# Shaping a helical minibinder to a LEA type 2 protein

The site on this LEA type 2 family protein from a Flavobacteriales bacterium posed a problem of mixed chemistry: a leucine-rich helix lay beside strands and loops bearing both positive and negative charges. An 87-residue minibinder had to accommodate both surfaces, chiefly with its second and third helices.

Target sequence: MAILRASGLPWPATPNRAAFLPALLLPLLLTGCLNYHEVELLGVRDARLTRMDAKGLSAVINVEVNNPNDFRITVTNPDADLYLNDVAIGKAELDSAVVLAPNSTATYAVPLRADFAEGQGVLPLLLGSALSGTMKLGVKGTVEGRARWLRKRFPFEAQHAMNLR

Starting binder sequence: QSIVDEFKEAIEELEELMKKSDNKDFQEFIRMLAAFAKELLEEFEKKEKKKKKDDDDDDDDEEEKEIEENLAFLREIIRALKKRASQ

Predicted starting complex, target first:
């Protein structure tokens, strides 16, 4: 056995120490990739109607959001219902994506629309608004936040009452 | 007075209410309500032209009932809005 000078035993011990160092670094790198901090919906600033006709309505809801992450988050793909005076009128759709700036708290315009469900009695709902002097818009469900390889659904729940005085 | 004329009167009243108000939310509500009323009237007028070609009177009774109910709701809405605009 003249292979001891090729010395697999001393080298294996040395490679074991070197192999151990790379194994420790790999978990550190994975931890860095998982450094996501929760986006916070802080509240609704206001809302306004931009369109309502026989087919449906459009609204802009201005929300304050904190994005504590170092990266932009694009908000798209709602799975939510739009409400008029606490009655679900249709599925909410987003007219354009909303981009949350990194490391910031800011107000964002969320442009929503929904089509009225067939057979929905819209005029009785509007009579309620005319009599009470308020019209309440609401949205409830989830939205998708996207970044490079991150996709996460967030609860999205907002309402605002408009004064018709 | 015909249903068509009553809808046109309602739409004119809504447009007058909108002009009197400084409240943007009220104006938006009125504008949207007037647009909705115009669409209901257009749909009704199209169905009236189409029914001159059809013999089915049962559907005509249901359509007139629906449009009369919508007109009644619209009148009540206008009455309530006039009250608020005068406050």
């Amino acid at each position: 056995m003249a292979i001891l000078r090729a010395s697999g035993l001393p080298w294996p011990a040395t490679p074991n120490r070197a192999a151990f160092l790379p194994a420790l670094l790999l978990p550190l790198l994975l931890t860095g990739c998982l450094n996501y901090h929760e986006v916070e919906l802080l509240g609704v600033r206001d809302a306004r109607l931009t369109r309502m006709d026989a087919k449906g309505l459009s609204a802009v809801i201005n929300v304050e959001v904190n994005n504590p992450n170092d990266f932009r988050i694009t908000v798209t793909n709602p799975d939510a219902d739009l409400y008029l005076n606490d009655v679900a009128i249709g599925k909410a759709e987003l007219d354009s994506a909303v981009v949350l700036a990194p490391n910031s708290t800011a107000t964002y315009a969320v442009p929503l629309r929904a089509d009225f469900a067939e057979g929905q009695g819209v005029l009785p709902l509007l009579l309620g608004s005319a009599l009470s002097g308020t019209m309440k818009l609401g949205v409830k469900g989830t939205v998708e936040g996207r970044a490079r390889w991150l996709r996460k659904r967030f609860p999205f729940e907002a309402q605002h009452a408009m004064n018709l005085r | 007075q015909s249903i068509v004329d009553e809808f046109k009167e309602a739409i004119e009243e809504l447009e007058e209410l909108m002009k009197k108000s400084d409240n943007k939310d009220f104006q938006e509500f009125i504008r949207m309500l007037a647009a909705f009323a115009k669409e209901l009237l257009e749909e009704f007028e199209k169905k009236e032209k189409k029914k001159k070609k059809d013999d089915d009177d049962d559907d005509d009774d249901e359509e007139e009932k629906e449009i009369e109910e919508n007109l009644a709701f619209l009148r009540e809405i206008i009455r309530a809005l006039k009250k608020r605009a005068s406050q």

All structures and effects described here came from computation, not experiment. Each design was built on, and compared with, the current lead, initially the starting binder. Mutations always refer to the binder.

## Across the two binder helices

Our model suggested that Glu28Tyr with Glu39Asp did not affect recognition of the target. Tyr28, like the glutamate, only grazed target Arg48 and Leu49. Asp39 gained a hydrogen bond to the backbone of target Ala54, but still held a negative charge near target Asp53.

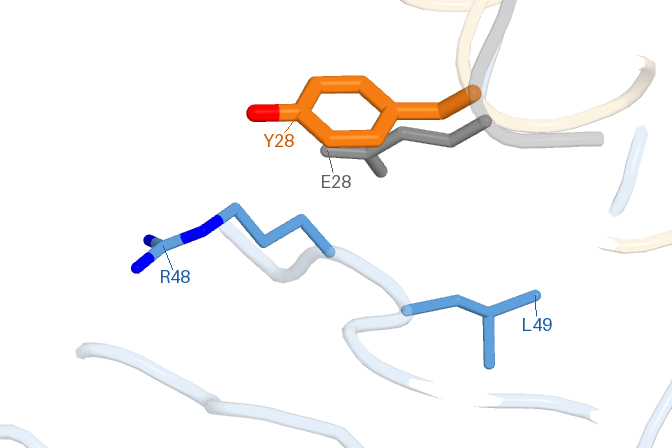
Glu28Tyr beside target Arg48 and Leu49, with the old side chain gray, the new one orange and target residues blue. Each close-up shows one of several predicted models, with close polar atoms joined by dashes; the text follows the consensus of the predictions, so the two can differ.

The best guess for Asn23His with Ala80Leu was unchanged binding. In the binder's loop, His23 rested against target Arg165, giving up asparagine's hydrogen bonds to the backbone of that residue and target Asn163. Leu80, although larger than alanine, met the same target residues, Ala130 and Leu131.

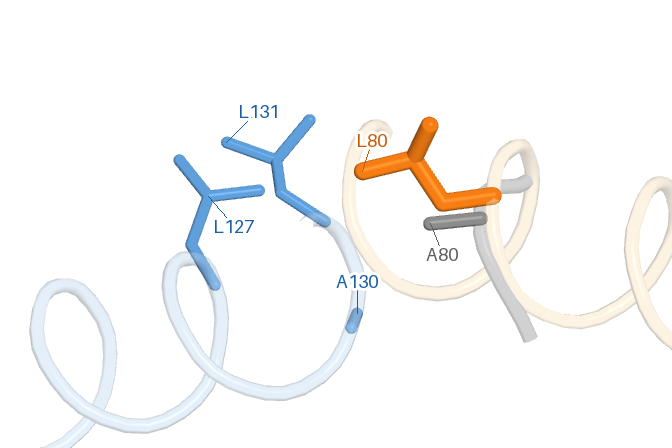
Ala80Leu with target Leu127, Ala130 and Leu131.

Ala80Phe with Leu81Arg was expected to weaken the complex. Phe80 touched target Leu127 and Leu131 but no longer Ala130, while Arg81 added a hydrogen bond to the backbone of target Leu164. Elsewhere, binder Ile77 lost target Leu123, and binder Asn23 and Arg84 lost hydrogen bonds. The bulkier pair may have disturbed the seating of helix 3.

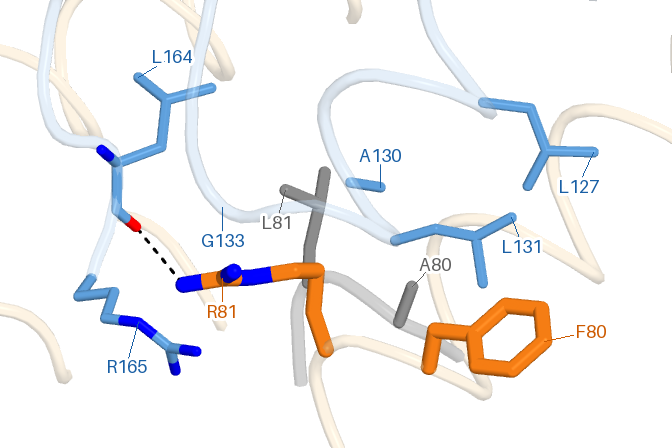
Ala80Phe and Leu81Arg with target Leu127, Ala130, Leu131, Leu164 and Arg165.

In a word, the prediction for Leu40Ile with Glu76Leu was neutral. Ile40 remained at the fringe of target Leu123. Leu76 lay against target Leu127, as glutamate had, so a more hydrophobic side chain brought no evident benefit.

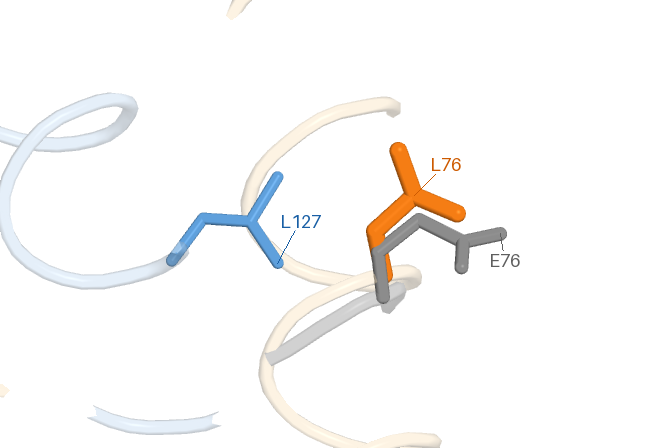
Glu76Leu beside target Leu127.

The model indicated that Phe26Tyr with Phe29His left recognition about the same. Both helix 2 rings stayed against target Leu164. The smaller, more polar His29 kept target Met135 but lost Leu126 and Ser129, apparently at little cost.

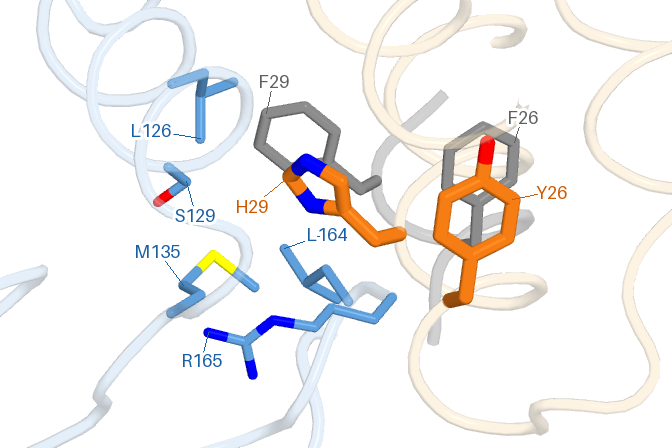
Phe29His and Phe26Tyr with target Leu126, Ser129, Met135 and Leu164.

## The loop and helix 3

Asn23Leu alone was estimated to leave binding unchanged. Leucine leaned on target Arg165, but its side chain could not make asparagine's hydrogen bonds, which therefore seemed dispensable.

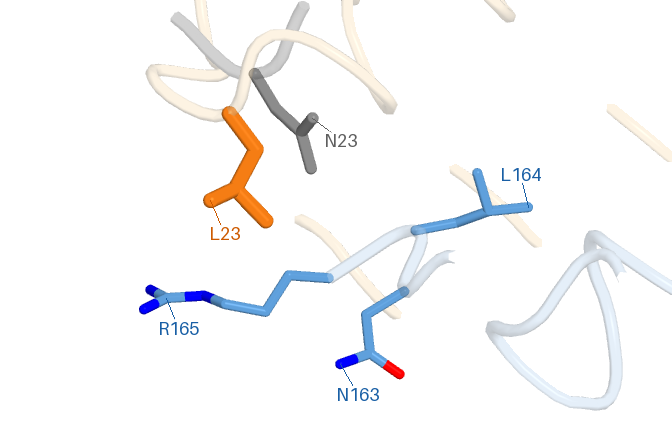
Asn23Leu with target Asn163, Leu164 and Arg165.

Asn23Arg with Leu81Asp was expected to weaken the complex greatly. No reliable bound arrangement emerged, so there were no new contacts to read. Replacing the leucine beside target Ala130 with a carboxylate could have been costly, since charges resist leaving water, but this design did not separate the two mutations.

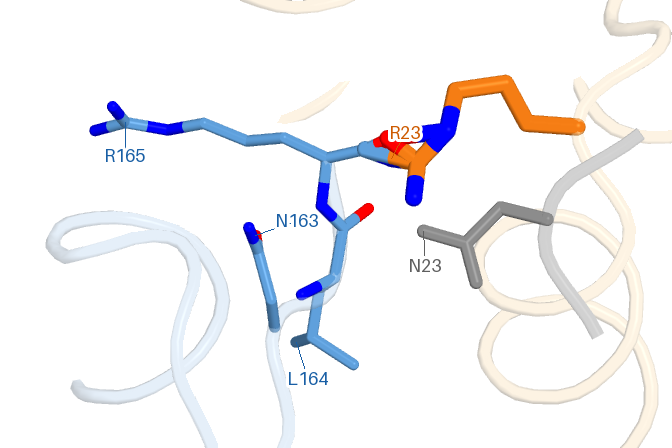
Asn23Arg with target Asn163, Leu164 and Arg165.

The computed verdict on Phe73Tyr with Leu81Ala was neutral. Tyr73 preserved the ring's contacts with target Leu123, Pro124 and Leu127. Ala81 scarcely reached target Ala130, suggesting that leucine's bulk was not essential there.

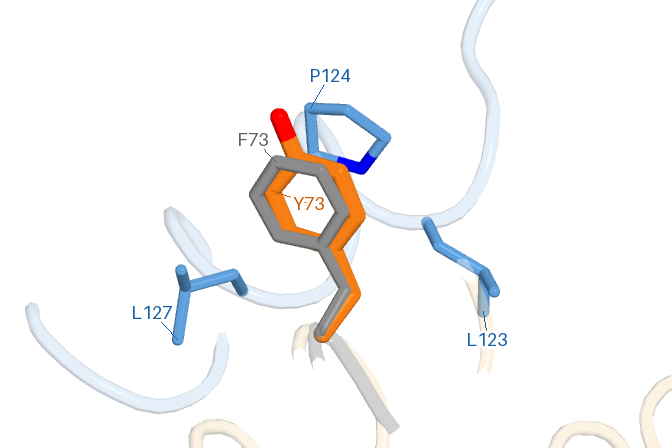
Phe73Tyr against target Leu123, Pro124 and Leu127.

Our model suggested that Asn70Ser with Arg84Lys had no real effect on recognition. The shorter Ser70 largely withdrew from target Leu123. Arg84 had hydrogen-bonded to the backbone of target Ala130, Leu131 and Ser132, at the end of the target helix. Lys84 kept only the Leu131 bond but no longer placed a charge close to target Arg165, perhaps an even trade.

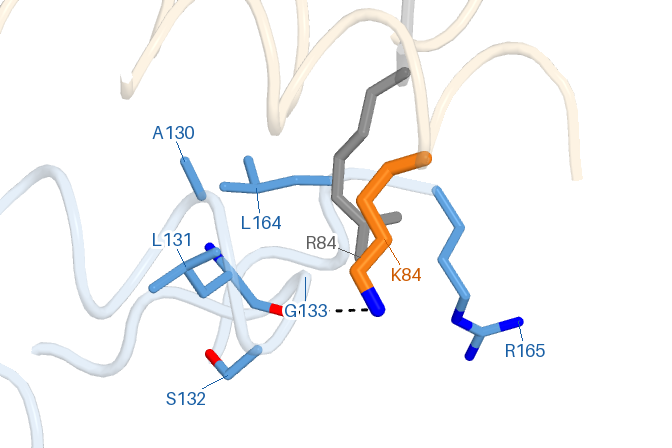
Arg84Lys with target Ala130, Leu131, Ser132, Gly133 and Arg165.

Ile77Val with Ala80Ile was predicted to weaken binding. Ile77 had spanned target Leu123, Leu126 and Leu127, whereas valine reached only Leu127. Ile80 retained alanine's partners, and binder Arg84 lost its hold on target Ser132 and Gly133. Poorer filling of the leucine surface was a plausible cause, though either mutation could have contributed.

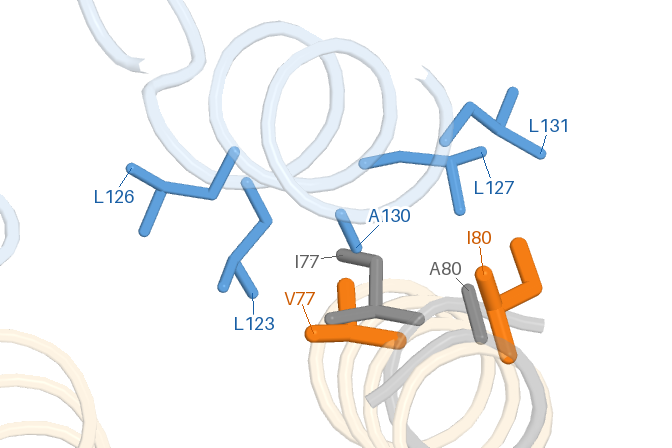
Ile77Val and Ala80Ile with target Leu123, Leu126, Leu127, Ala130 and Leu131.

## Between the target's strand and helix

Asn23Arg with Phe36Met was expected to strengthen the complex, and this design became the current lead. Arg23 lay along target Arg165 and hydrogen-bonded to its backbone. Met36 kept target Asp53, Ala54 and Val122, and exchanged Leu123 for Met52 and Leu126. A flexible chain may have fitted between strand and helix better than a rigid ring, although neither mutation was tested alone. The tolerance of Arg23 here also pointed to Asp81 as the earlier liability.

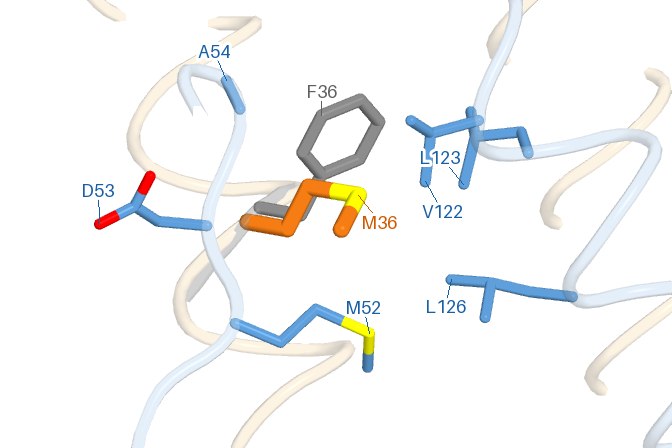
Phe36Met among target Met52, Asp53, Ala54, Val122, Leu123 and Leu126.

For Ile77Val alone, the prediction came down to much worse. Valine again kept target Leu127 while losing Leu123 and Leu126. With no accompanying mutation, the loss could be traced to a single methylene group, which presumably let isoleucine fill the space among the leucines.

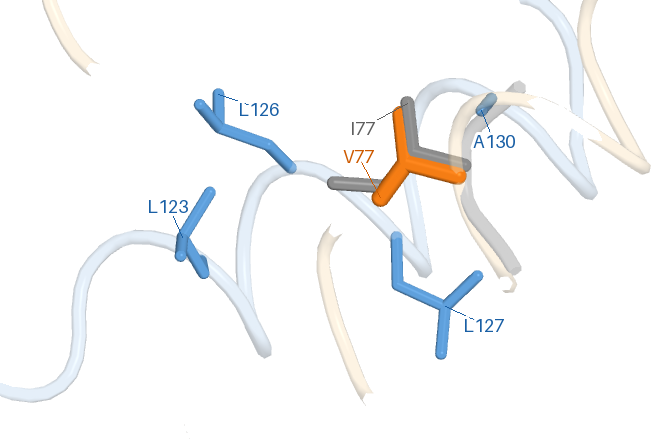
Ile77Val with target Leu123, Leu126, Leu127 and Ala130.

The model suggested that Glu39Ser enhanced recognition, and it was carried forward into the current lead. Serine preserved the hydrogen bond that glutamate now made to the backbone of target Ala54, and fitted against Asp53 and Ala54 without a negative charge. Relief of repulsion from Asp53 was the likely explanation, consistent with the earlier lack of gain when aspartate kept the charge. Binder Met36 also shifted its contacts, picking up target Phe116.

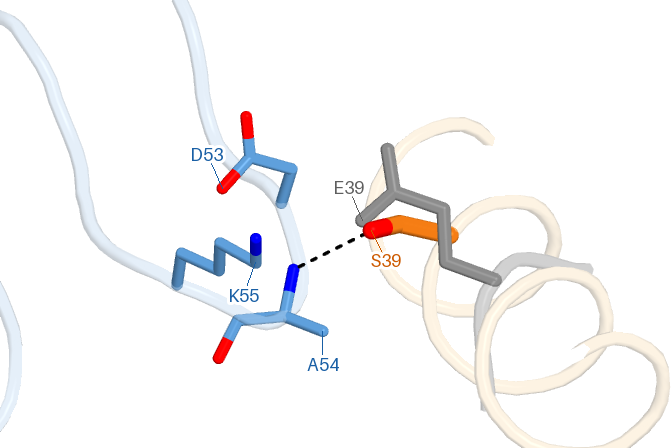
Glu39Ser with target Asp53, Ala54 and Lys55.

## The margins of the site

The best estimate for Glu43Trp was weaker binding. Glutamate had only brushed target Ala54 and Lys55, and tryptophan found no lasting partner. These slight contacts did not explain the result well, though loss of a distant attraction to Lys55 was possible.

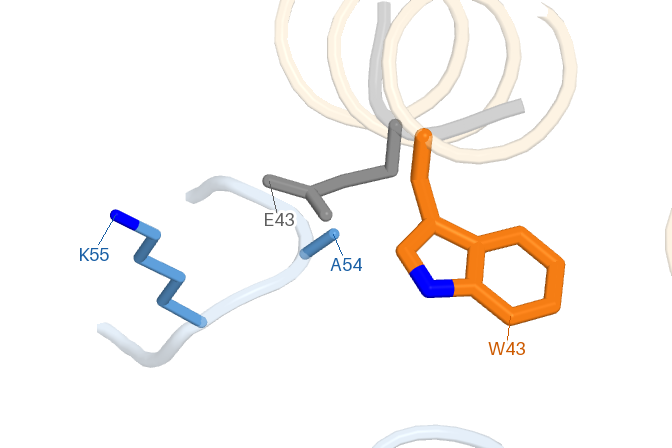
Glu43Trp near target Ala54 and Lys55.

Ala35Glu was expected to leave the complex unchanged. Alanine had skimmed target Met52, and glutamate extended marginally toward target Arg51 as well, without forming a salt bridge.

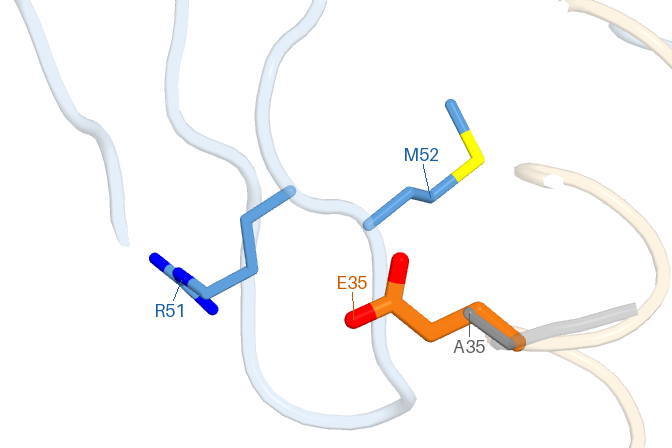
Ala35Glu near target Arg51 and Met52.

Summed up briefly, the prediction for Glu43Trp with Arg84Trp was much worse. Trp43 again made no steady contact. Trp84 spread over target Ala130, Gly133, Leu164 and Arg165, keeping the Ala130 backbone hydrogen bond but losing that to Leu131. Binder Phe26 lost target Leu164, and binder Met32 lost target Thr50 and Arg51. Since the decline exceeded that with Glu43Trp alone, Trp84 probably added harm by displacing other contacts.

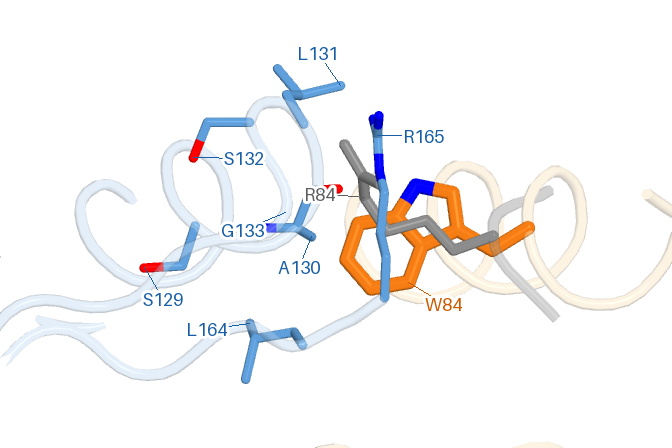
Arg84Trp with target Ala130, Leu131, Gly133, Leu164 and Arg165.

Our model suggested that Arg23Gly did not affect recognition. Glycine gave up both the contact and the hydrogen bond with target Arg165. This implied that the earlier paired gain owed more to Met36 than to Arg23.

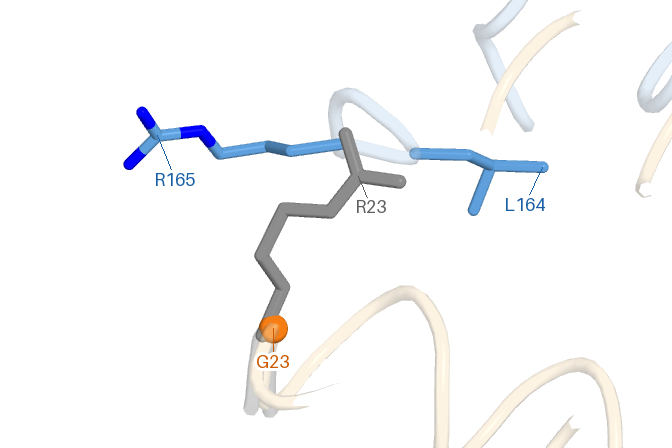
Arg23Gly near target Leu164 and Arg165.

## The assembled interface

The best design overall carried Asn23Arg, Phe36Met and Glu39Ser. It was predicted to bind far better than the starting binder, with a confidently modelled interface.

Final binder sequence: QSIVDEFKEAIEELEELMKKSDRKDFQEFIRMLAAMAKSLLEEFEKKEKKKKKDDDDDDDDEEEKEIEENLAFLREIIRALKKRASQ

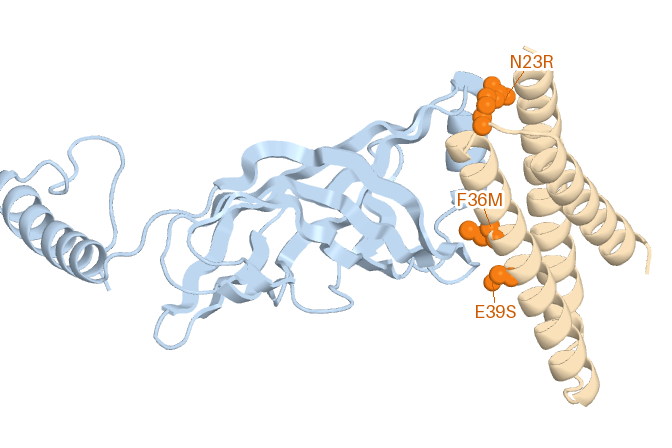
The whole final complex, with the target pale blue, the binder pale orange and side chains that differ from the start as orange spheres.

The predictions favored a well-fitted hydrophobic center. On helix 3, binder position 77 needed the reach of isoleucine to cover target Leu123, Leu126 and Leu127, flanked by an aromatic ring at 73. On helix 2, they favored flexible methionine at 36, which in the final design also made a backbone-to-backbone hydrogen bond with target Met52. Small, uncharged serine suited position 39, beside target Asp53. Binder Phe26, Phe29 and Met32 completed this face, although the first two tolerated more polar rings.

Near the end of the target helix, arginine or lysine at binder position 84 supplied backbone hydrogen bonding, and alanine or leucine was accepted at 80 and 81. Positions 23, 28, 35 and 76 offered little leverage. The predictions argued against shortening Ile77, keeping an acid at 39, or placing tryptophan at 43 or 84. Less certainly, because the evidence came from paired mutations, they also disfavored a charge at 81 and phenylalanine at 80.